Client: Which surface does this antibody Fv cover on my target, a YggT family protein from Bacillales?
Target: MGSTILQFGQYIFDVYYWLILIAIFGSWFPQFQSSKVGVWVYKLVEPYLNLFRRFIPPLGAIDFSPIIALFAFRFLRGFALEGLRQSLNMIGA
Starting Fv: VH: QVQLQQSGAELVRPGTSVKMSCKAAGYFFLMYDIGWIKQRPGHGLEWIGDISPLYGATNYNEKFKVKATLTADTSSVTAYMQLSSLTSEDSAIYYCTRGYHGIIDYWGQGTLVTVSA VL: DIVMTQSPSSLAMSVGQKVTLSCKSSQSLLNNGFGTNVLAWYQQKPGQSPKMLVYFISLRYSGVPDRFIGSGSGTDFTLTISSVQAEDLADYFCQQADDDTTTFGAGTKLELK

Predicted structure:
């Protein structure tokens, strides 16, 4: 039970990580940005990316905040999954 | 390079409506708001409102809420502003802008609207 | 709403002189990130669209010369041009912005003597 829940959590984080990558690379392609698929990708990742744009100004020609957000996501994934693992152990799962 | 290309000057009669466009290029159109600013000679700059192209959400200055309507078309990468019930007070240059939380780093070239009887 | 008051309304200067433009807000500006009440400065040359000079009170926008110095806190803000050049002749506007509203000052016209 606990192992399956942990694997599901890993897949959710990995899928979101790939969505962030797709958004970053997709920003170089105008056809992607104007497509329905592109709009949905940006809607899914915008809340997370926006947390970093508050402190890393997206002003000027280059927005560096997605790069910082991408690195931060790796650490967040690690802490969140370790917390999940410990919580599952506490309840005997 | 970031570009905001606005539609051409308009000469219109009172009581009519006008719709102007702002075509964006060279940046993440979906990740920035498009704003609209009015400038009359001697009156400085007035904020009309903003639109989020990603969500279609609008935020209006209360002064312009009845006067202006903001829309965006993600497929054409273009934002629009329509001004209704035009009066001589609406004669101005109207700028579209790229902004983030109200801070503006790129401005269009402006659309001159002249309302004459 | 927050009212932004600029002074002087116009100023004539010679090239090389130091210029200080004032902007006062009707309320204290927190200015500690996007979404709070932040302050910016814009330059508009005759026949051109405005251009950003400074945001977050004192941060120069990309490509803005070092002679443009923003400072201030609370309700009192200044833009200083340490050595005015001929190309600096323009109108200067301060702006207060947050997520809900944006307010501009009336502007200061800088002219060459």
């Amino acid at each position: 039970m606990g192992s399956t829940i942990l694997q599901f959590g890993q897949y959710i984080f990995d899928v979101y990580y790939w969505l962030i990558l797709i958004a970053i690379f997709g920003s170089w392609f105008p056809q992607f940005q104007s497509s329905k698929v592109g709009v949905w990708v940006y809607k899914l990742v915008e809340p997370y990316l926006n947390l970093f744009r508050r402190f890393i100004p997206p002003l000027g020609a280059i927005d560096f905040s997605p790069i910082i957000a991408l690195f931060a996501f790796r650490f967040l994934r690690g802490f969140a999954l370790e917390g999940l693992r410990q919580s599952l152990n506490m309840i005997g799962a | 390079q970031v570009q905001l290309q606005q539609s051409g000057a308009e000469l219109v009669r009172p009581g009519t409506s006008v719709k102007m466009s702002c075509k964006a290029a060279g940046y993440f159109f979906l990740m920035y708001d498009i704003g609209w600013i009015k400038q009359r000679p001697g009156h400085g700059l007035e904020w009309i409102g903003d639109i989020s192209p990603l969500y279609g959400a609008t935020n209006y200055n209360e002064k312009f809420k009845v006067k202006a309507t903001l829309t965006a078309d993600t497929s054409s990468v273009t934002a629009y502003m329509q001004l209704s019930s035009l009066t001589s007070e609406d004669s101005a240059i109207y700028y579209c802008t790229r902004g983030y939380h109200g801070i503006i780093d790129y401005w269009g070239q402006g659309t001159l609207v002249t309302v004459s009887a | 709403d927050i009212v932004m008051t600029q002074s002087p309304s116009s100023l004539a200067m010679s090239v090389g002189q130091k210029v200080t433009l004032s902007c006062k807000s009707s309320q204290s500006l927190l200015n500690n990130g996007f979404g709070t009440n932040v302050l910016a400065w814009y330059q508009q040359k005759p026949g051109q669209s405005p251009k950003m000079l400074v945001y977050f009170i004192s941060l120069r926008y990309s490509g803005v010369p070092d002679r443009f110095i923003g400072s201030g806190s609370g309700t009192d803000f200044t833009l200083t041009i340490s050595s005015v050049q001929a190309e600096d002749l323009a109108d200067y506007f301060c702006q207060q912005a947050d997520d809900d509203t944006t307010t501009f000052g009336a502007g200061t016209k800088l002219e060459l003597k």

Consultant: A helical stretch from Ser27 to Arg54 and the following loop, around Pro57 to Gly60. Binder residues carry HC or LC, numbered sequentially along each chain; unprefixed residues are the target's. All structures and outcomes here come from computer predictions, so real binding may differ.

Client: My colleague thinks HC F28Y + HC Y100E + LC Y61F binds more poorly than the starting design. Is that so?

Consultant: Yes, the predictions agree, and yield no reliable pose. The original rings touch Ser27 (HC Phe28), Asn50, Arg53 and Pro58 (HC Tyr100), and Leu59 and Gly60 (LC Tyr61). Both tyrosines also make hydrogen bonds, so several losses could contribute.

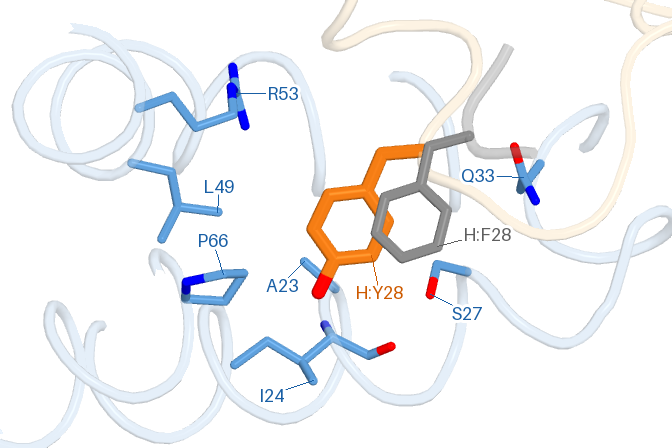
HC F28Y near Ser27 and Gln33, with the old side chain gray, the new one orange and target residues blue. Throughout, dashed lines are the polar contacts of just the one model drawn; the text follows the consensus of the predictions, so the two can differ.

Client: Would I regret ordering LC F34L + LC Y61S?

Consultant: Probably; predicted binding worsens, and the pose is uncertain. LC Phe34 rests on Pro57 and LC Tyr61 on Leu59 and Gly60, so smaller side chains may leave that loop poorly covered.

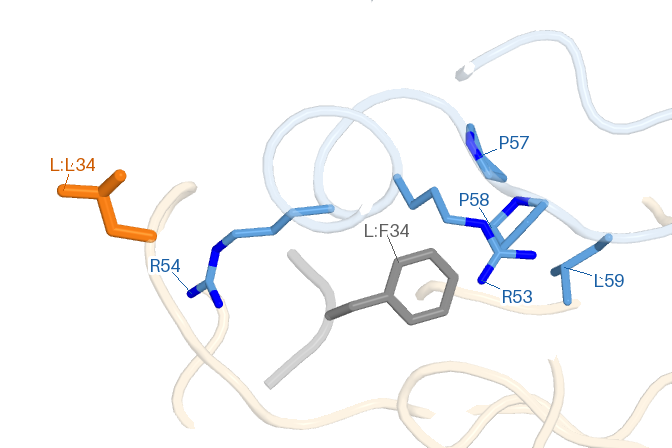
LC F34L, overlaid on the earlier pose, near Arg54 and Pro57.

Client: Suppose I say LC G33Y impairs recognition. True?

Consultant: Not true; predicted recognition improves greatly. The glycine makes no steady contact, whereas tyrosine packs against Asn50, Arg53 and Arg54 and hydrogen-bonds to Asn50 and Arg54. LC Phe56 also gains Pro57. A ring with a polar tip seems to suit these long, polar side chains. This becomes the best design so far.

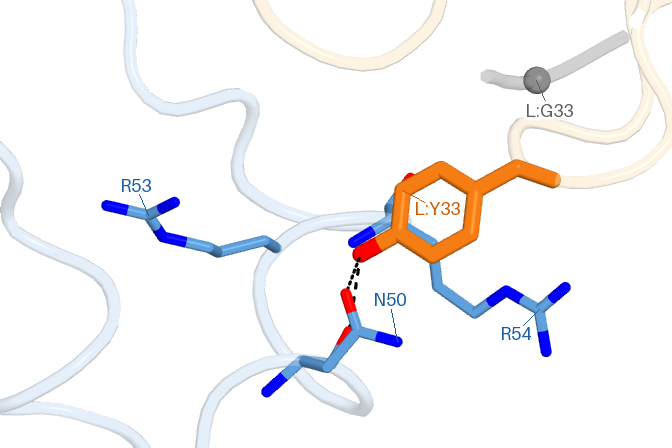
LC G33Y beside Asn50, Arg53 and Arg54, with the old binder overlaid on the new pose.

Client: What does HC Y27S + HC Y32E + LC F34Y do to affinity?

Consultant: It lowers predicted affinity sharply. HC Glu32 forms a salt bridge with Arg53 but gives up the tyrosine's packing and hydrogen bond at Pro58. LC Tyr34 shifts from Arg54 and Pro57 to Phe55, HC Ser27 only grazes the target, and HC Leu30 loses Val39 and Tyr42. The charge pair apparently cannot compensate.

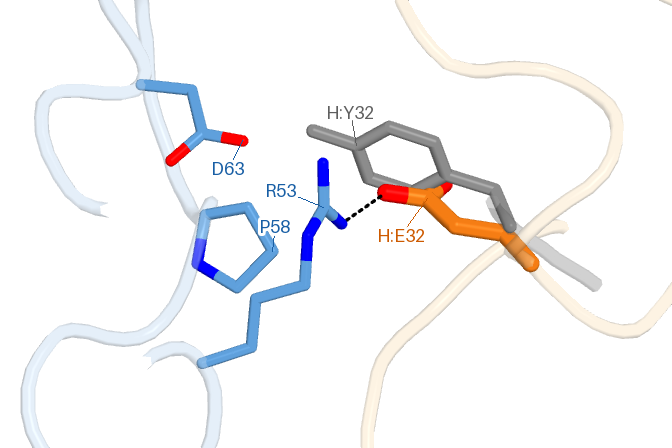
HC Y32E near Arg53 and Pro58.

Client: Is my colleague right that LC F34Y + LC F56M binds more poorly than the best design so far?

Consultant: Yes, as modelled. LC Met56 keeps Pro57, but LC Tyr34 holds only Arg54, and LC Tyr33 loses its packing on Asn50 and Arg53, which may explain the decline.

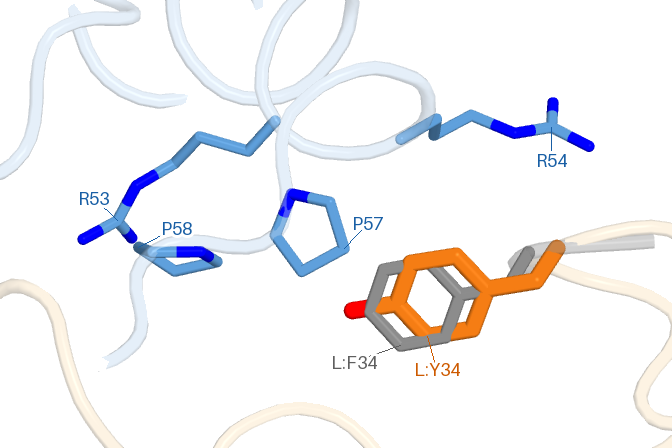
LC F34Y near Arg54 and Pro57.

Client: Is HC F28V + HC I34M + LC F34Y an order I'd regret?

Consultant: No, it improves predicted binding, and all three mutations carry forward. The compact HC Val28 keeps Ser27 and Tyr42 and adds Gln33, while HC position 34 still has no steady contact. LC Tyr34 again loses Pro57, and LC Tyr33 loses Asn50 and Arg53 packing, so the contacts don't fully explain this gain.

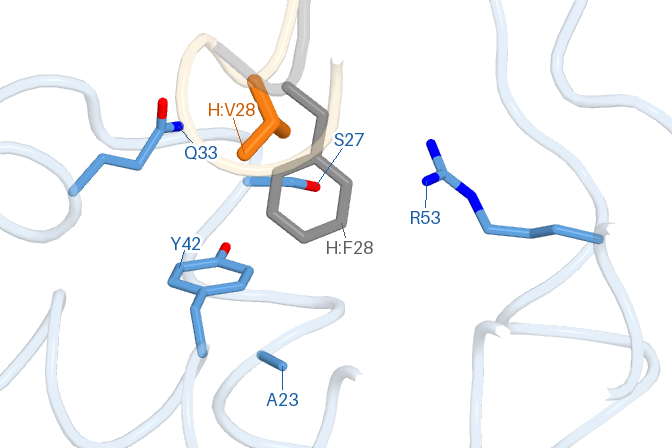
HC F28V near Ser27, Gln33 and Tyr42.

Client: Would HC L30W + HC Y32M + LC Y61E impair recognition?

Consultant: Yes, severely in the predictions, with no dependable pose. Tryptophan may crowd HC Leu30's place against Gln33, Val39 and Tyr42. The other mutations remove tyrosines that hydrogen-bond to the backbone of Pro58 and Gly60.

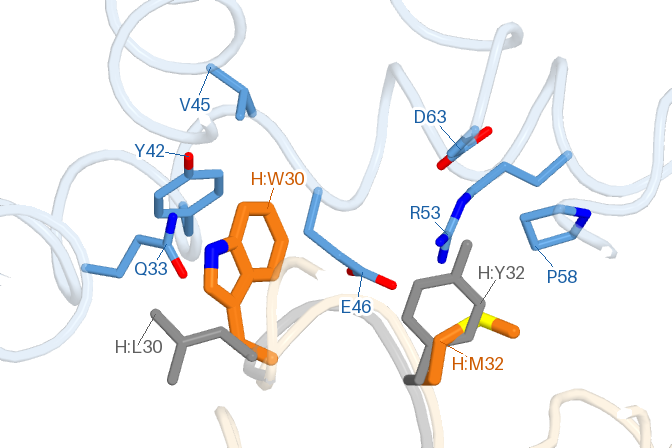
HC L30W + HC Y32M, overlaid on the earlier pose, near Gln33, Tyr42 and Pro58.

Client: How does HC Y27I affect affinity?

Consultant: Predicted affinity drops. The tyrosine only brushes Gln33, and the isoleucine's backbone hydrogen-bonds to it, but HC Val28 loses Gln33 and Tyr42. Despite other new contacts nearby, rearranging this binder loop seems costly.

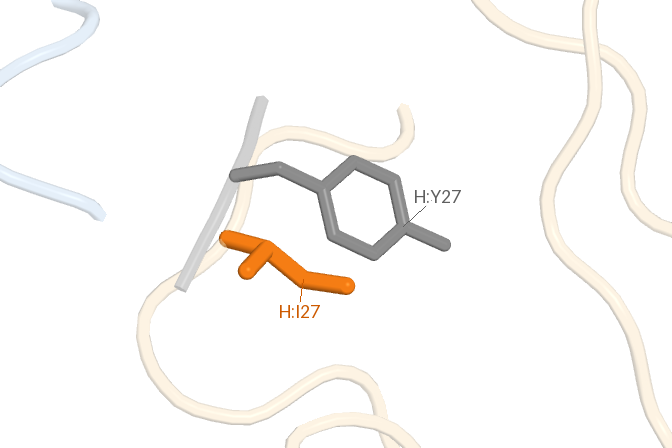
HC Y27I, with no target residue close enough to draw.

Client: My colleague expects poorer binding from HC Y55L + HC D105E + LC Y34L. Your opinion?

Consultant: The predictions say much poorer, without a trustworthy pose. Leucine cannot reproduce HC Tyr55's hydrogen bond to Glu46, glutamate may overreach HC Asp105's bond to the Gly60 backbone, and the ring against Arg54 disappears. Their shares cannot be separated.

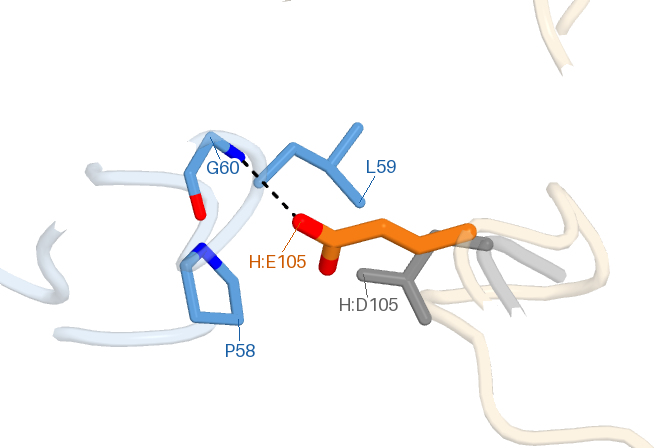
HC D105E near Leu59 and Gly60.

Client: Would I regret HC D105H + HC Y106H?

Consultant: Probably; computed binding falls steeply and the placement is unresolved. HC Asp105 touches Leu59 and hydrogen-bonds to Gly60, where HC Tyr106 also packs. Histidines may fit this close backbone approach badly.

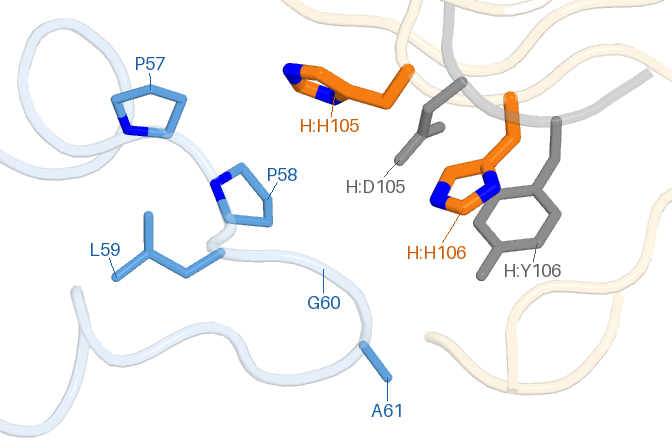
HC D105H + HC Y106H near Leu59, Gly60 and Ala61.

Client: True or false: HC Y100G impairs recognition?

Consultant: True, and the predicted loss is large, leaving no clear pose. Glycine removes both the hydrogen bond to Asn50 and the ring against Arg53 and Pro58. As a lone mutation, it suggests this tyrosine is an anchor.

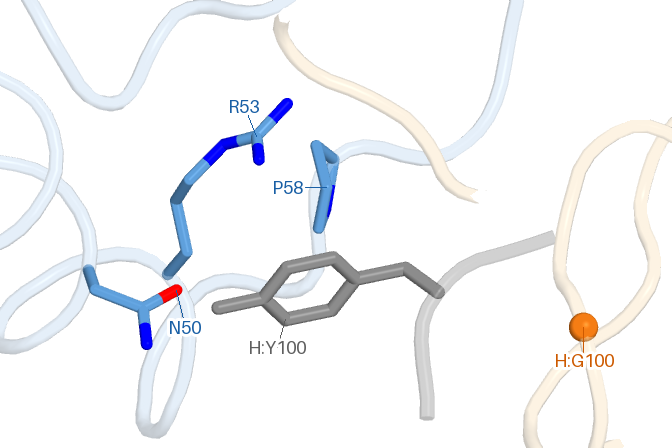
HC Y100G, overlaid on the earlier pose, near Asn50, Arg53 and Pro58.

Client: What happens to affinity with HC L54F + LC Y33F?

Consultant: It is predicted to fall substantially, and the pose becomes doubtful. Phenylalanine may be too bulky where HC Leu54 meets Tyr42, Lys43 and Glu46. LC Tyr33, now just packing on Arg54, also loses its hydroxyl. Either could matter.

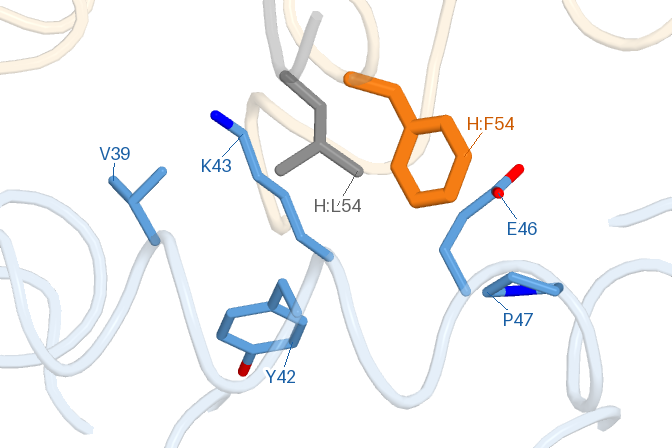
HC L54F, overlaid on the earlier pose, near Tyr42, Lys43 and Glu46.

Client: Does HC Y106F bind more poorly, as my colleague thinks?

Consultant: No, predicted binding is comparable. Both rings pack on Gly60, so the hydroxyl looks dispensable. With no clear gain, the tyrosine stays.

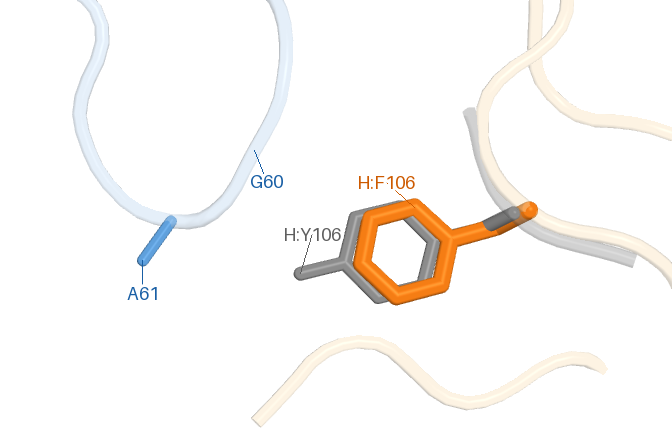
HC Y106F near Gly60 and Ala61.

Client: Would ordering HC Y32N + LC Y34Q be a mistake?

Consultant: Probably; modelled binding weakens. HC Asn32 barely reaches Pro58, which the tyrosine both packs on and hydrogen-bonds to, and LC Gln34 lets go of Arg54. HC Tyr100 trades its Asn50 bond for backbone bonds. These polar side chains seem poor substitutes for rings.

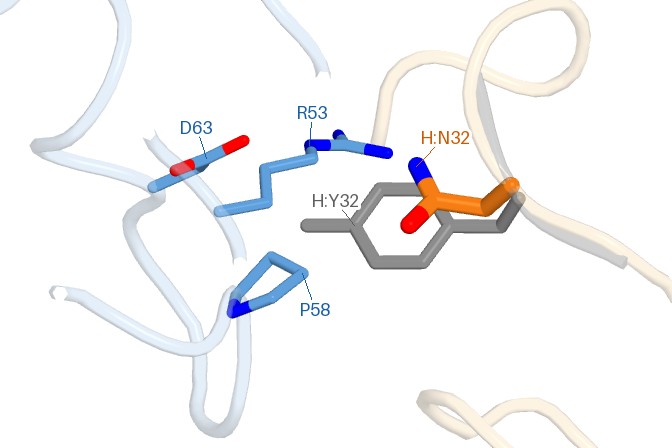
HC Y32N near Arg53 and Pro58.

Client: Say I claim HC V28T impairs recognition. True?

Consultant: True, by prediction. Threonine keeps Ser27 and Tyr42 but loses Gln33. It resembles valine in shape, with a hydroxyl replacing a methyl, so this spot probably prefers nonpolar packing.

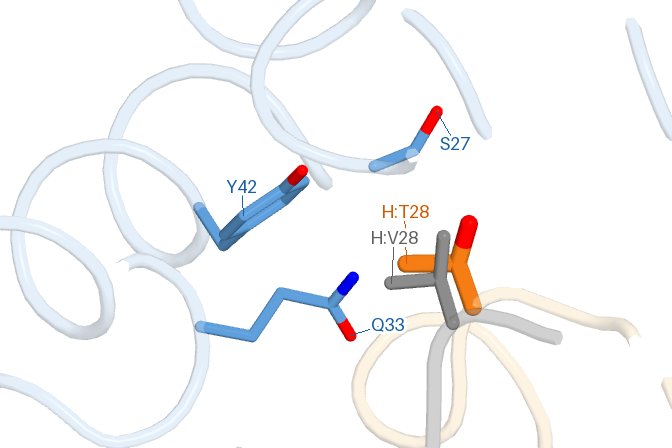
HC V28T near Ser27, Gln33 and Tyr42.

Client: What does LC N37S + LC F56M do to affinity?

Consultant: It raises predicted affinity, and both mutations are kept. LC position 37 has no steady contact either way, and methionine packs on Pro57 as phenylalanine does. LC Tyr61 slips off Leu59, but LC Tyr33 regains Asn50 and Arg53 packing and a hydrogen bond to the Arg54 backbone. The benefit may be indirect, and since LC F56M also appears in a losing step, context seems important.

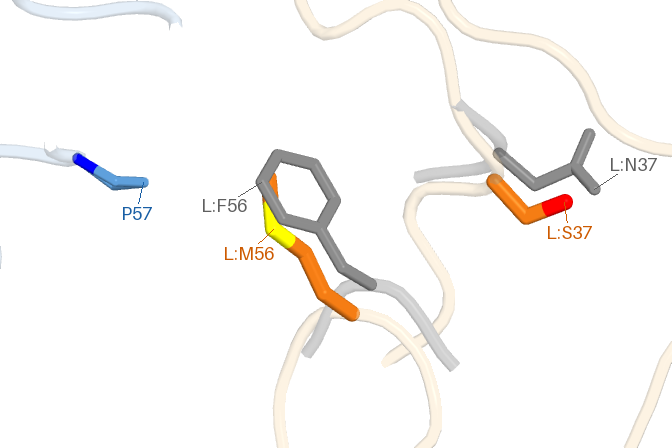
LC N37S + LC F56M, with Pro57 drawn.

Client: My colleague thinks HC R98W binds more poorly than the best design so far. Does it?

Consultant: Yes, far more poorly in the predictions, with no convincing pose. Arginine hydrogen-bonds to the Gly60 backbone, and a rigid tryptophan probably cannot match its reach.

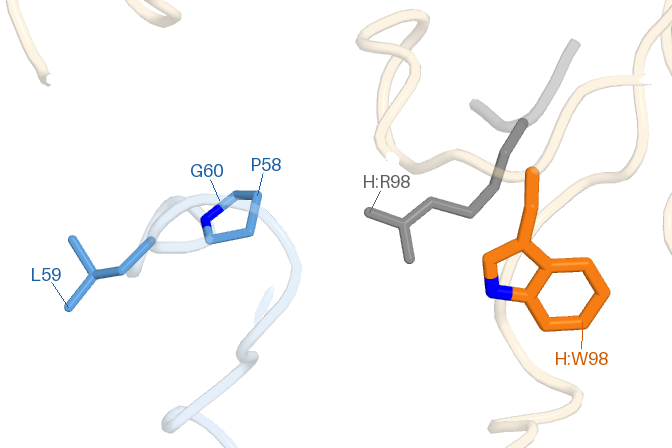
HC R98W near Pro58, Leu59 and Gly60.

Client: Would I regret HC R98K + LC Y34P + LC Y61D?

Consultant: Probably; expected binding worsens. Lysine loses the Gly60 bond, and HC Asp105 and HC Tyr106 lose their hold there too. LC Pro34 touches Phe55 instead of Arg54 and Pro57, and LC Asp61 drops an already faint contact. Releasing Gly60 is a plausible cause.

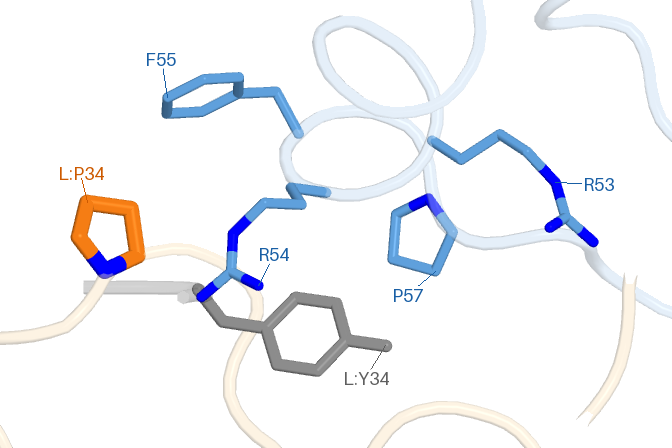
LC Y34P near Arg54, Phe55 and Pro57.

Client: Which design comes out best overall?

Consultant: The one carrying HC F28V + HC I34M + LC G33Y + LC F34Y + LC N37S + LC F56M. It is predicted to bind far better than the start, with a confidently modelled interface.
Final Fv: VH: QVQLQQSGAELVRPGTSVKMSCKAAGYVFLMYDMGWIKQRPGHGLEWIGDISPLYGATNYNEKFKVKATLTADTSSVTAYMQLSSLTSEDSAIYYCTRGYHGIIDYWGQGTLVTVSA VL: DIVMTQSPSSLAMSVGQKVTLSCKSSQSLLNNYYGTSVLAWYQQKPGQSPKMLVYMISLRYSGVPDRFIGSGSGTDFTLTISSVQAEDLADYFCQQADDDTTTFGAGTKLELK

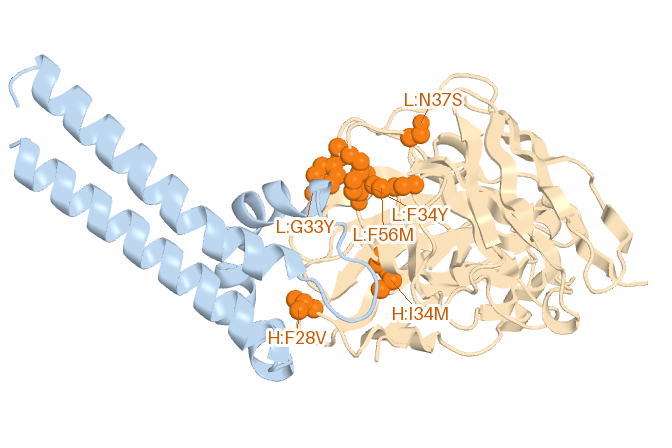
The final complex, with the target pale blue, the binder pale orange and side chains that differ from the start as orange spheres.

Client: So what does this target want from a binder?

Consultant: The predictions favor tyrosines at HC 100 and LC 33, packing and hydrogen-bonding around Asn50, Arg53 and Arg54. At the target's loop, they favor HC Arg98 and HC Asp105 bonding to the Gly60 backbone, with tyrosine or phenylalanine at HC 106. On the helices, they prefer nonpolar valine at HC 28.

With less certainty, because these change only in combinations, they favor keeping HC Tyr32 on Pro58, a ring at LC 34, HC Tyr55 on Glu46, and leucines at HC 30 and HC 54 against Tyr42. They argue against trading interface rings for small or charged side chains, even for a salt bridge, and against adding bulk where packing is already close.